Editing a minibinder against an oak glucanase

The starting design was an 86-residue minibinder against glucan endo-1,3-beta-D-glucosidase from Quercus.

Target: MKNIQTAVYNASLGKKIKVSTPINQAAFAEFYPPSKGSFTSEYQLCLDPIIGFLVTYKYPLLVNMYPYLSYIGDTKDIRLEYALFTSPSIIVQDGELGYQNIFYAILDAFYSALEKANGGSLKIVVSETGWPSEGGRATIFEYASLYNKNLIKHVQKGTPKKPNGPIET

Starting design: QRRPSPLFFTLTFYATFEDDGGDARLIMTAQIYRNPDDPDKVDVNVKVTFRSSDGPFEVRRETFTMPRDDLSDLFDRLLDILLRFQ

Predicted starting complex, target first:
């Protein structure tokens, strides 16, 4: 209700409350290329007041993202090297921005969607990511180890759209 | 028996309070599902875990159904639930 919102806004409660939302790729209406990133209108109904809260209190948006699931869901168009950070060249060109791994592409798609939802000032923290070491297609220990090793290196940098790193995880 | 519809999304709130015994912590998780009987509604499962600095964990649960088009009000409703623990 309006009075409760006012109490949270005026009290230091906003400094004591952190919001985590496990946003994943299912939230996208568009994500390819990354500059076309946008949320579904249904998802934005929930997210718009949350974005307003995060912007007001300068909190980051937390996201869960899994290049493994992107790879498995589209093995025809998504190469393993794109998902494991091992591509020697740009795989996706988005205007002047080039993407050699899908982790940066997904992150920049989230940033593009945030801009369209009045959240362009928000910082993103990647709260969940990983590669399974067993139990499915392309789920061997070597791939999981390679993903994690390369992730650690790549989060020390920025993305093509947000080049000033590091990426917080 | 009918299985729940797919999880739509999850919201998690963390809060830390100063009380007389030190820091108390509260975690609220809201899981939102599409309603299997009415596509214009969602089901919301709320779990609140509260721990005072010296006390045991307290867990409270609340469930409700709301119109999907009213999801813009969900954040305020969840904040109201959270404020009842202060």
């Amino acid at each position: 209700m309006k009075n409760i919102q006012t109490a949270v806004y005026n009290a230091s409660l906003g400094k004591k409350i952190k919001v985590s939302t496990p946003i994943n790729q299912a939230a996208f209406a568009e994500f390819y290329p990354p500059s076309k990133g946008s949320f579904t209108s249904e998802y934005q109904l929930c997210l718009d007041p949350i974005i307003g809260f995060l912007v007001t209190y300068k909190y980051p948006l937390l996201v869960n993202m899994y290049p493994y699931l992107s790879y498995i869901g589209d093995t025809k168009d998504i190469r393993l090297e794109y998902a494991l950070f091992t591509s020697p060249s740009i795989i996706v060109q988005d205007g002047e921005l080039g993407y050699q791994n899908i982790f940066y592409a997904i992150l920049d798609a989230f940033y593009s969607a945030l801009e369209k939802a009045n959240g362009g000032s928000l910082k993103i923290v990647v709260s969940e990511t990983g590669w399974p070491s067993e139990g499915g297609r392309a789920t061997i220990f070597e791939y999981a180890s390679l993903y994690n090793k390369n992730l650690i290196k790549h989060v020390q940098k920025g993305t093509p759209k947000k080049p000033n790193g590091p990426i917080e995880t | 028996q009918r299985r729940p519809s797919p999880l739509f999304f999850t919201l998690t709130f963390y809060a830390t309070f100063e009380d007389d015994g030190g820091d108390a912590r509260l975690i609220m998780t809201a899981q939102i599902y599409r309603n299997p009987d009415d596509p214009d509604k969602v089901d919301v499962n709320v779990k609140v875990t509260f721990r005072s600095s010296d006390g045991p964990f307290e867990v409270r649960r609340e469930t409700f159904t709301m119109p999907r088009d009213d999801l813009s009000d969900l954040f305020d409703r969840l904040l109201d639930i959270l404020l009842r623990f202060q």

The binder's first strand ran along a target strand, with Thr10, Thr12, Tyr14 and Thr16 making backbone hydrogen bonds to target Thr21, Ser20, Lys18 and Lys16, respectively. The binder's helix covered neighbouring hydrophobic surface, including target Pro49, Ile50 and Phe53, while binder Arg34 and Arg68 formed salt bridges with target Glu42. All structures and binding effects here were predicted by computation, not measured.

The first variant, binder Leu11 to Phe, came out level with the starting design in the prediction and was not kept. The ring still packed against target Ile50 and exchanged target Thr21 for Cys46, suggesting room for a larger hydrophobic side chain.

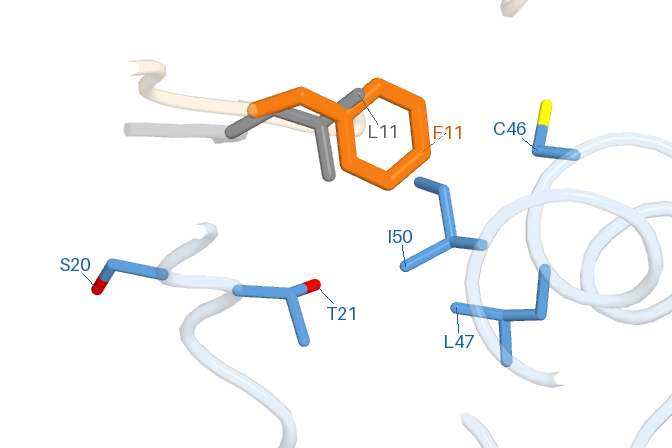
Leu11 to Phe, with the old side chain gray, the new one orange, and target residues including Thr21, Cys46 and Ile50 blue. Each close-up shows one of several predicted models, with close polar atoms joined by dashes; some don't hold up in repeat predictions, and the text doesn't count them.

Phe9 to Tyr also tied, leaving the starting design as the current lead. Tyrosine hydrogen-bonded to target Thr21 and traded packing against target Tyr43 for Ile23 and Leu47, retaining Cys46. The gains and the loss may have cancelled.

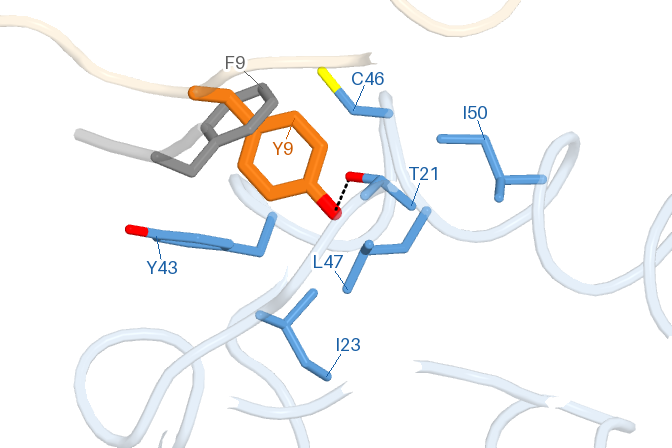
Phe9 to Tyr, with target Thr21, Ile23, Tyr43, Cys46 and Leu47.

Phe9 to Met came out ahead in the prediction and became the current lead. Methionine kept target Tyr43 and Cys46 while adding Leu47, and binder Thr12 gained a backbone hydrogen bond to target Thr21. A flexible chain may have fitted this patch better than either ring.

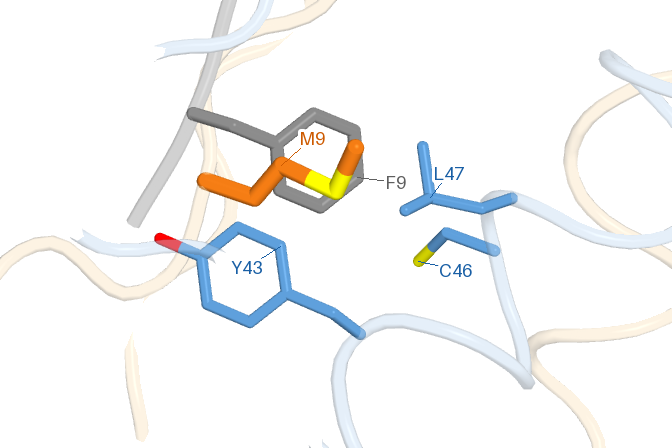
Phe9 to Met, with target Tyr43, Cys46 and Leu47.

Changing Thr16 to Asp made little difference to the prediction, and threonine stayed. The backbone bond to target Lys16 gave way to a glancing contact, but the shifted binder paired Thr12 with target Ser20, perhaps compensating.

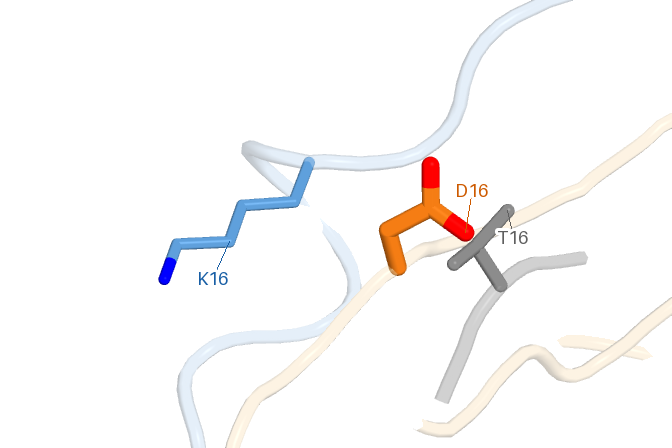
Thr16 to Asp beside target Lys16.

A variant combining Thr16 to Val, Ile32 to Val and Phe75 to Met fell far behind. Phe75 had touched target Val19, Pro49, Ile50 and Phe53; methionine reached only Phe53. The pose moved and Val16 lacked the backbone bond to target Lys16, while binder position 32 still only grazed target Cys46. No single edit could be blamed.

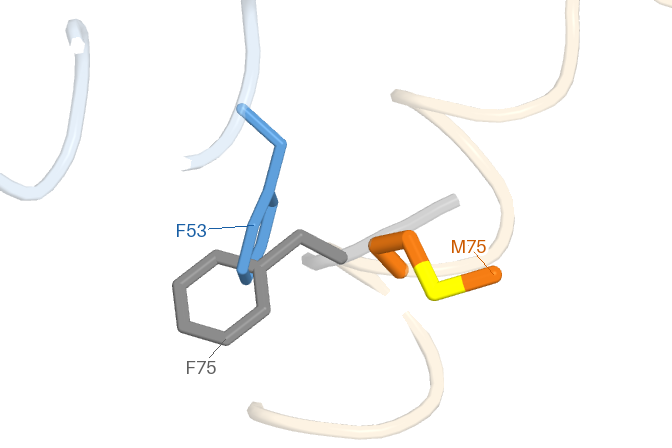
Phe75 to Met near target Phe53, with the old binder laid onto the new pose.

With Ala15 to Arg, the design came out ahead, and the edit joined Met9 in the current lead. Both side chains packed against target Ile17, but the pose shifted: binder Thr12 bonded to target Ser20 in place of Thr21, binder Tyr14 packed against target Lys18 in place of Ser20, and binder Glu18 met target Lys16. The benefit may have come from this resettling of the strand.

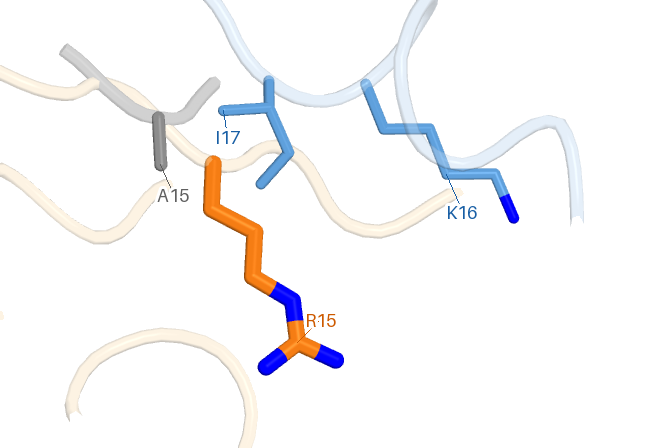
Ala15 to Arg, with target Lys16 and Ile17.

Arg34 to Leu landed far behind in the prediction. Leucine packed against target Glu42, Leu45 and Cys46 but could not form the salt bridge to Glu42, and the shifted binder lost its backbone bond to target Lys16. Extra hydrophobic contact apparently could not replace the charge pair.

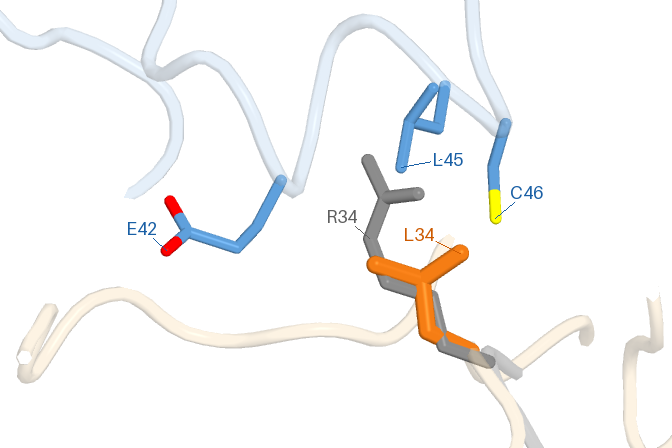
Arg34 to Leu near target Glu42, Leu45 and Cys46, with the old binder laid onto the new pose.

Together, Leu11 to Arg, Glu18 to Arg and Leu82 to Val came out far behind, with no reliable placement of the binder. In the current lead, Leu11 touched target Thr21 and Ile50, Glu18 formed a salt bridge with target Lys16, and Leu82 touched target Ile17. Burying a charge, reversing another or shortening a hydrophobic side chain could each have contributed.

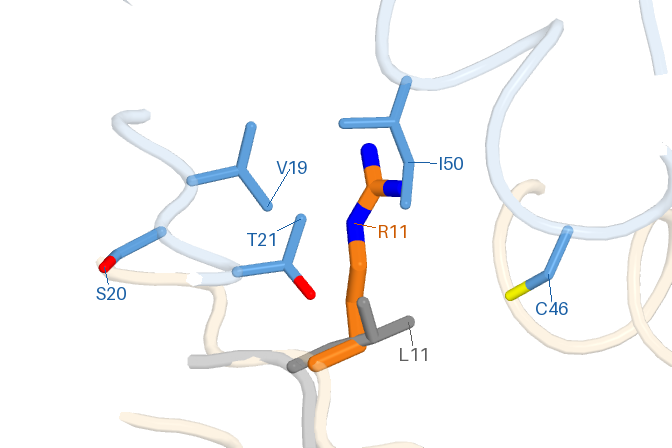
Leu11 to Arg near target Thr21, Cys46 and Ile50, with the variant laid onto the earlier pose.

Pro6 to Lys left the prediction essentially unchanged and was set aside. Neither residue held a lasting contact with the target, although binder Phe75 lost touch with target Gln5.

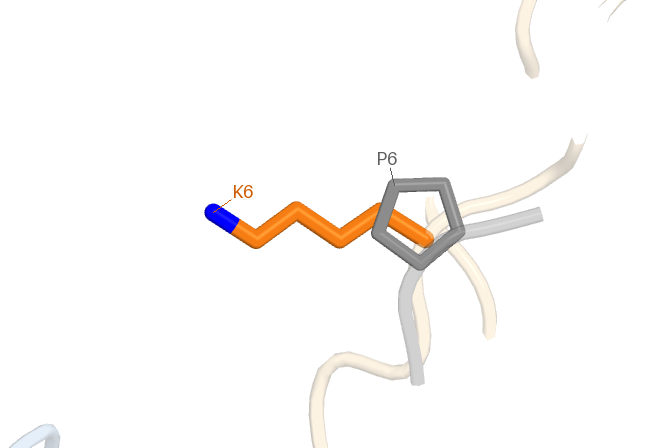
Pro6 to Lys, with no target residue close enough to draw.

Phe13 to Asp put the design far behind. The ring had rested on target Val19, and the variant could not be placed with confidence. A short, charged side chain probably suited this nonpolar surface poorly, since burying a carboxylate strips away its water.

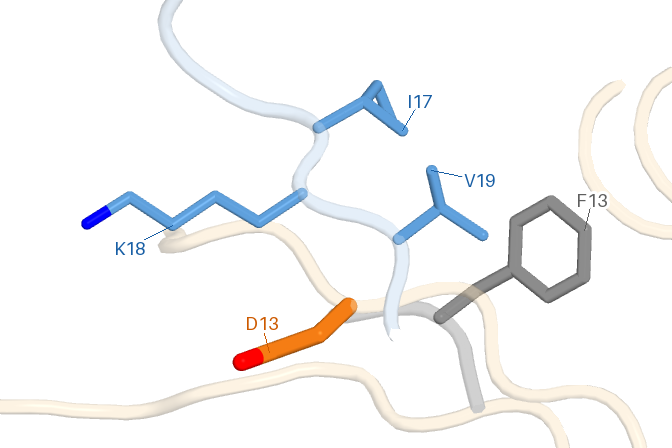
Phe13 to Asp near target Ile17, Lys18 and Val19, with the variant laid onto the earlier pose.

The next variant carried Phe8 to Tyr, Leu79 to Glu and Leu83 to Phe, and finished far behind, its pose uncertain. Phe8 had packed against target Glu42 and Tyr43, and both leucines against target Ile17. A charge at binder position 79 was a plausible cause, but was not tested alone.

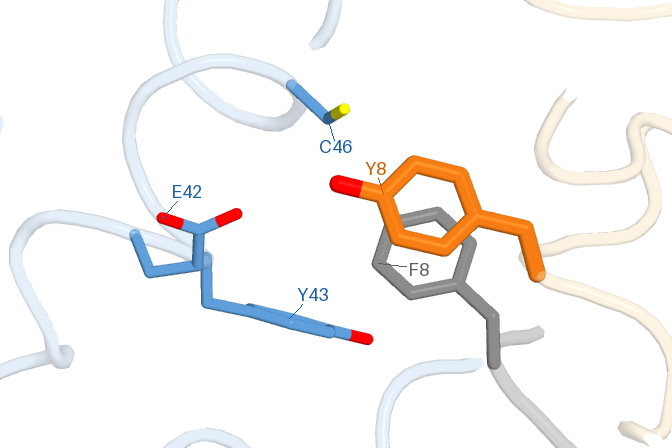
Phe8 to Tyr, with target Glu42, Tyr43 and Cys46.

Leu83 to Trp came out behind in the prediction. Tryptophan kept target Ile17 and added Tyr9, Ser12, Leu13 and Lys16, while binder Phe75 and Asp76 lost packing against target Gln5 and Met1, respectively. Bulk at this end of the helix may have disturbed its fit elsewhere.

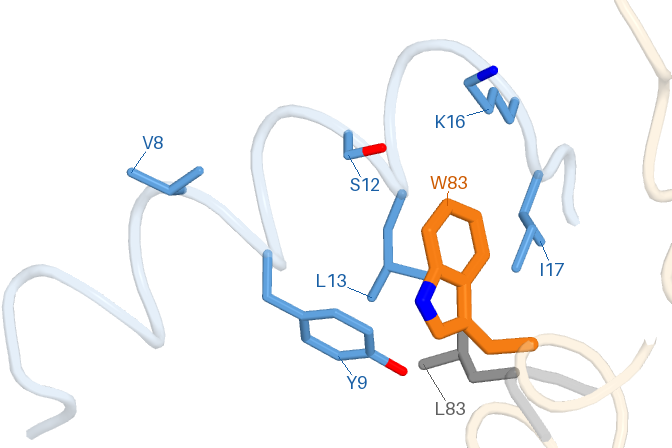
Leu83 to Trp, with target Tyr9, Ser12, Leu13, Lys16 and Ile17.

Leu71 to Val also fell behind the current lead. Valine retained target Leu45 and added Cys46, so the contacts did not explain the result. Its weaker preference for helices was one possible reason.

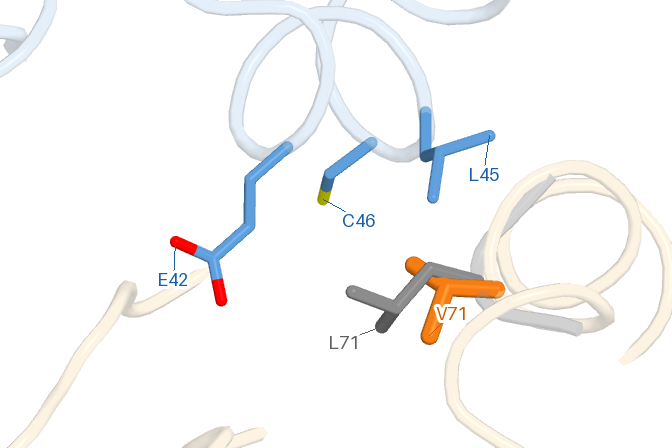
Leu71 to Val, with target Glu42, Leu45 and Cys46.

Combining Phe8 to Leu, Tyr14 to Trp and Phe75 to Leu left the design far behind. Leu8 exchanged target Glu42 and Tyr43 for Cys46, and Leu75 kept only target Ile50 and Phe53. Trp14 preserved the backbone bond to target Lys18 and spread onto Val19 and Ser20, but the shifted strand lost its bond to target Lys16. The edits' effects could not be separated.

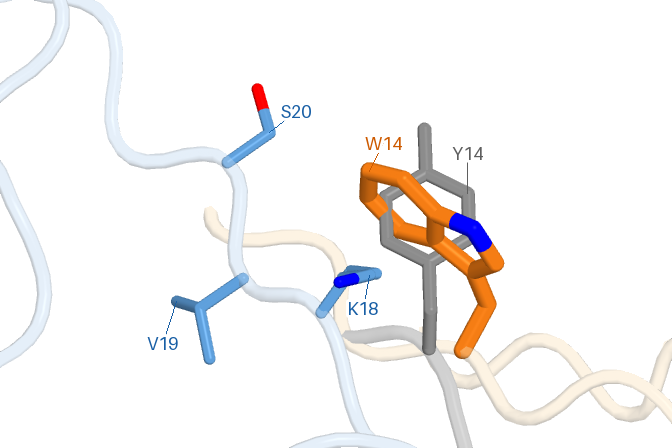
Tyr14 to Trp, with target Lys18, Val19 and Ser20.

Combining Pro6 to Lys, Phe75 to Leu and Asp76 to Glu brought the design out ahead, and all three entered the current lead. Leu75 covered a smaller patch than the ring had, target Cys46 and Pro49. Asp76 had bonded to the backbone of target Met1 and Lys2, whereas glutamate lay against target Pro49. Binder Phe13 gained target Ile50 and binder Thr10 gained target Pro22, though some other strand contacts went. Binder Lys6 had no stable contact and had been neutral alone, so the helix edits were the likelier cause, singly or together.

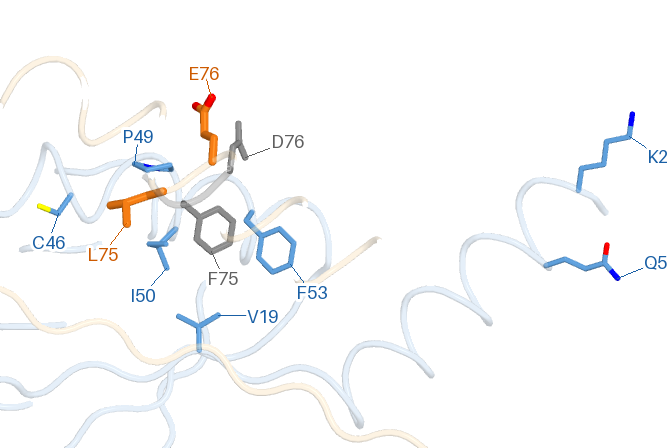
Phe75 to Leu and Asp76 to Glu, with target Lys2, Cys46, Pro49, Ile50 and Phe53.

Leu11 to His came out far behind the new lead. Histidine hydrogen-bonded to target Thr21 and touched Cys46, but gave up Ile50. Since phenylalanine had been tolerated here earlier, polarity seemed a likelier problem than size.

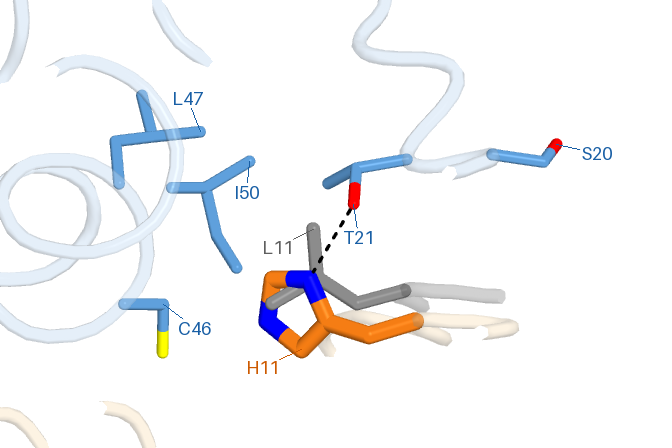
Leu11 to His, with target Thr21, Cys46 and Ile50.

Lys47 to Ile, Ser72 to Phe and Leu83 to Ala together drew level with the current lead and were not adopted. Ser72 had bonded to the backbone of target Leu45; in the shifted pose, phenylalanine lay against target Gly52, Phe53 and Thr56. Ala83 touched target Tyr9 instead of Phe53 and Tyr57, and binder position 47 still made no consistent contact. The tie may have hidden offsetting effects.

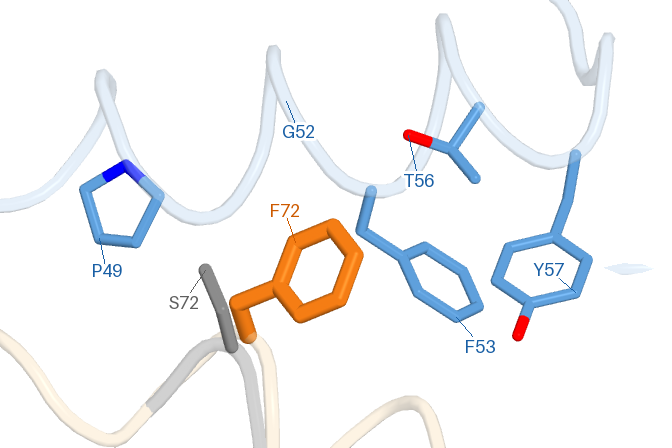
Ser72 to Phe near target Gly52, Phe53 and Thr56, with the old binder laid onto the new pose.

Thr10 to Pro fell far behind in the prediction. Threonine had made a backbone hydrogen bond to target Thr21 and packed against Pro22, while proline only brushed that stretch and the pose moved. Proline lacks a backbone amide hydrogen and restricts the chain, which probably disrupted strand pairing.

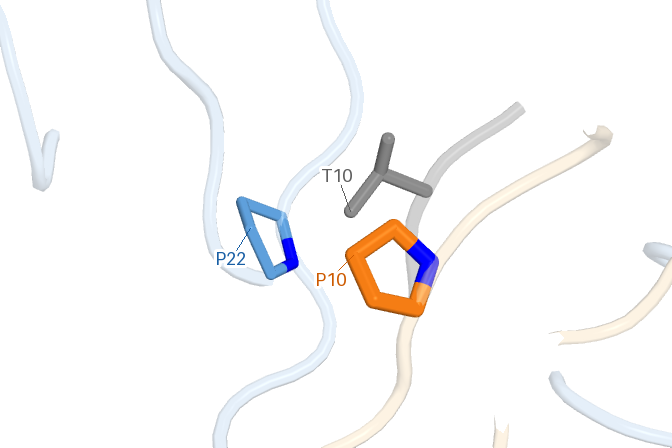
Thr10 to Pro beside target Pro22.

The best design overall carried Pro6 to Lys, Phe9 to Met, Ala15 to Arg, Phe75 to Leu and Asp76 to Glu. It came out far ahead of the start in the prediction, with a confidently modelled interface.

Final design: QRRPSKLFMTLTFYRTFEDDGGDARLIMTAQIYRNPDDPDKVDVNVKVTFRSSDGPFEVRRETFTMPRDDLSDLLERLLDILLRFQ

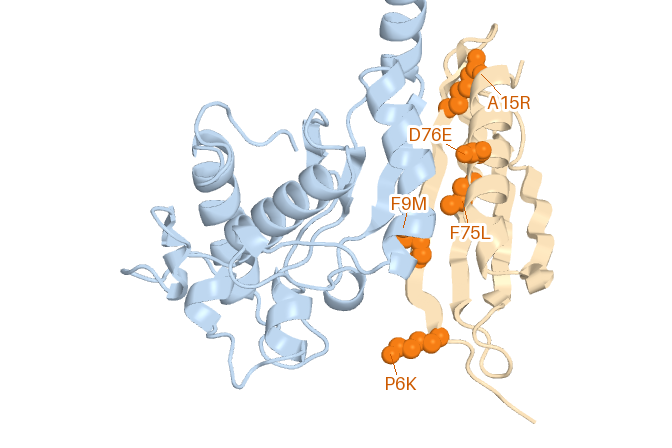
The final complex, with the target pale blue, the binder pale orange and side chains that differ from the start as orange spheres.

For this target, the predictions favor a binder strand that pairs with target Lys16 through Thr21, using backbone bonds at binder positions 10, 12, 14 and 16. Along that strand they favor flexible, hydrophobic Met9 against target Tyr43, Cys46 and Leu47, leucine or phenylalanine at position 11 against target Ile50, Phe13 over target Val19, and Arg15 beside target Ile17. They also favor a positive charge at binder position 34, facing target Glu42.

On the binder's helix, the favored arrangement keeps Leu71, sets Ser72 and Glu76 against target Pro49, and covers the hydrophobic surface with leucines at 75, 79, 82 and 83, though Leu75 and Glu76 were supported only in combination. The predictions argue against proline in the pairing strand, polar or charged residues at binder positions 11 and 13, losing the Arg34 salt bridge, valine at 71 and tryptophan at 83. Touching more of the target did not by itself improve predicted binding.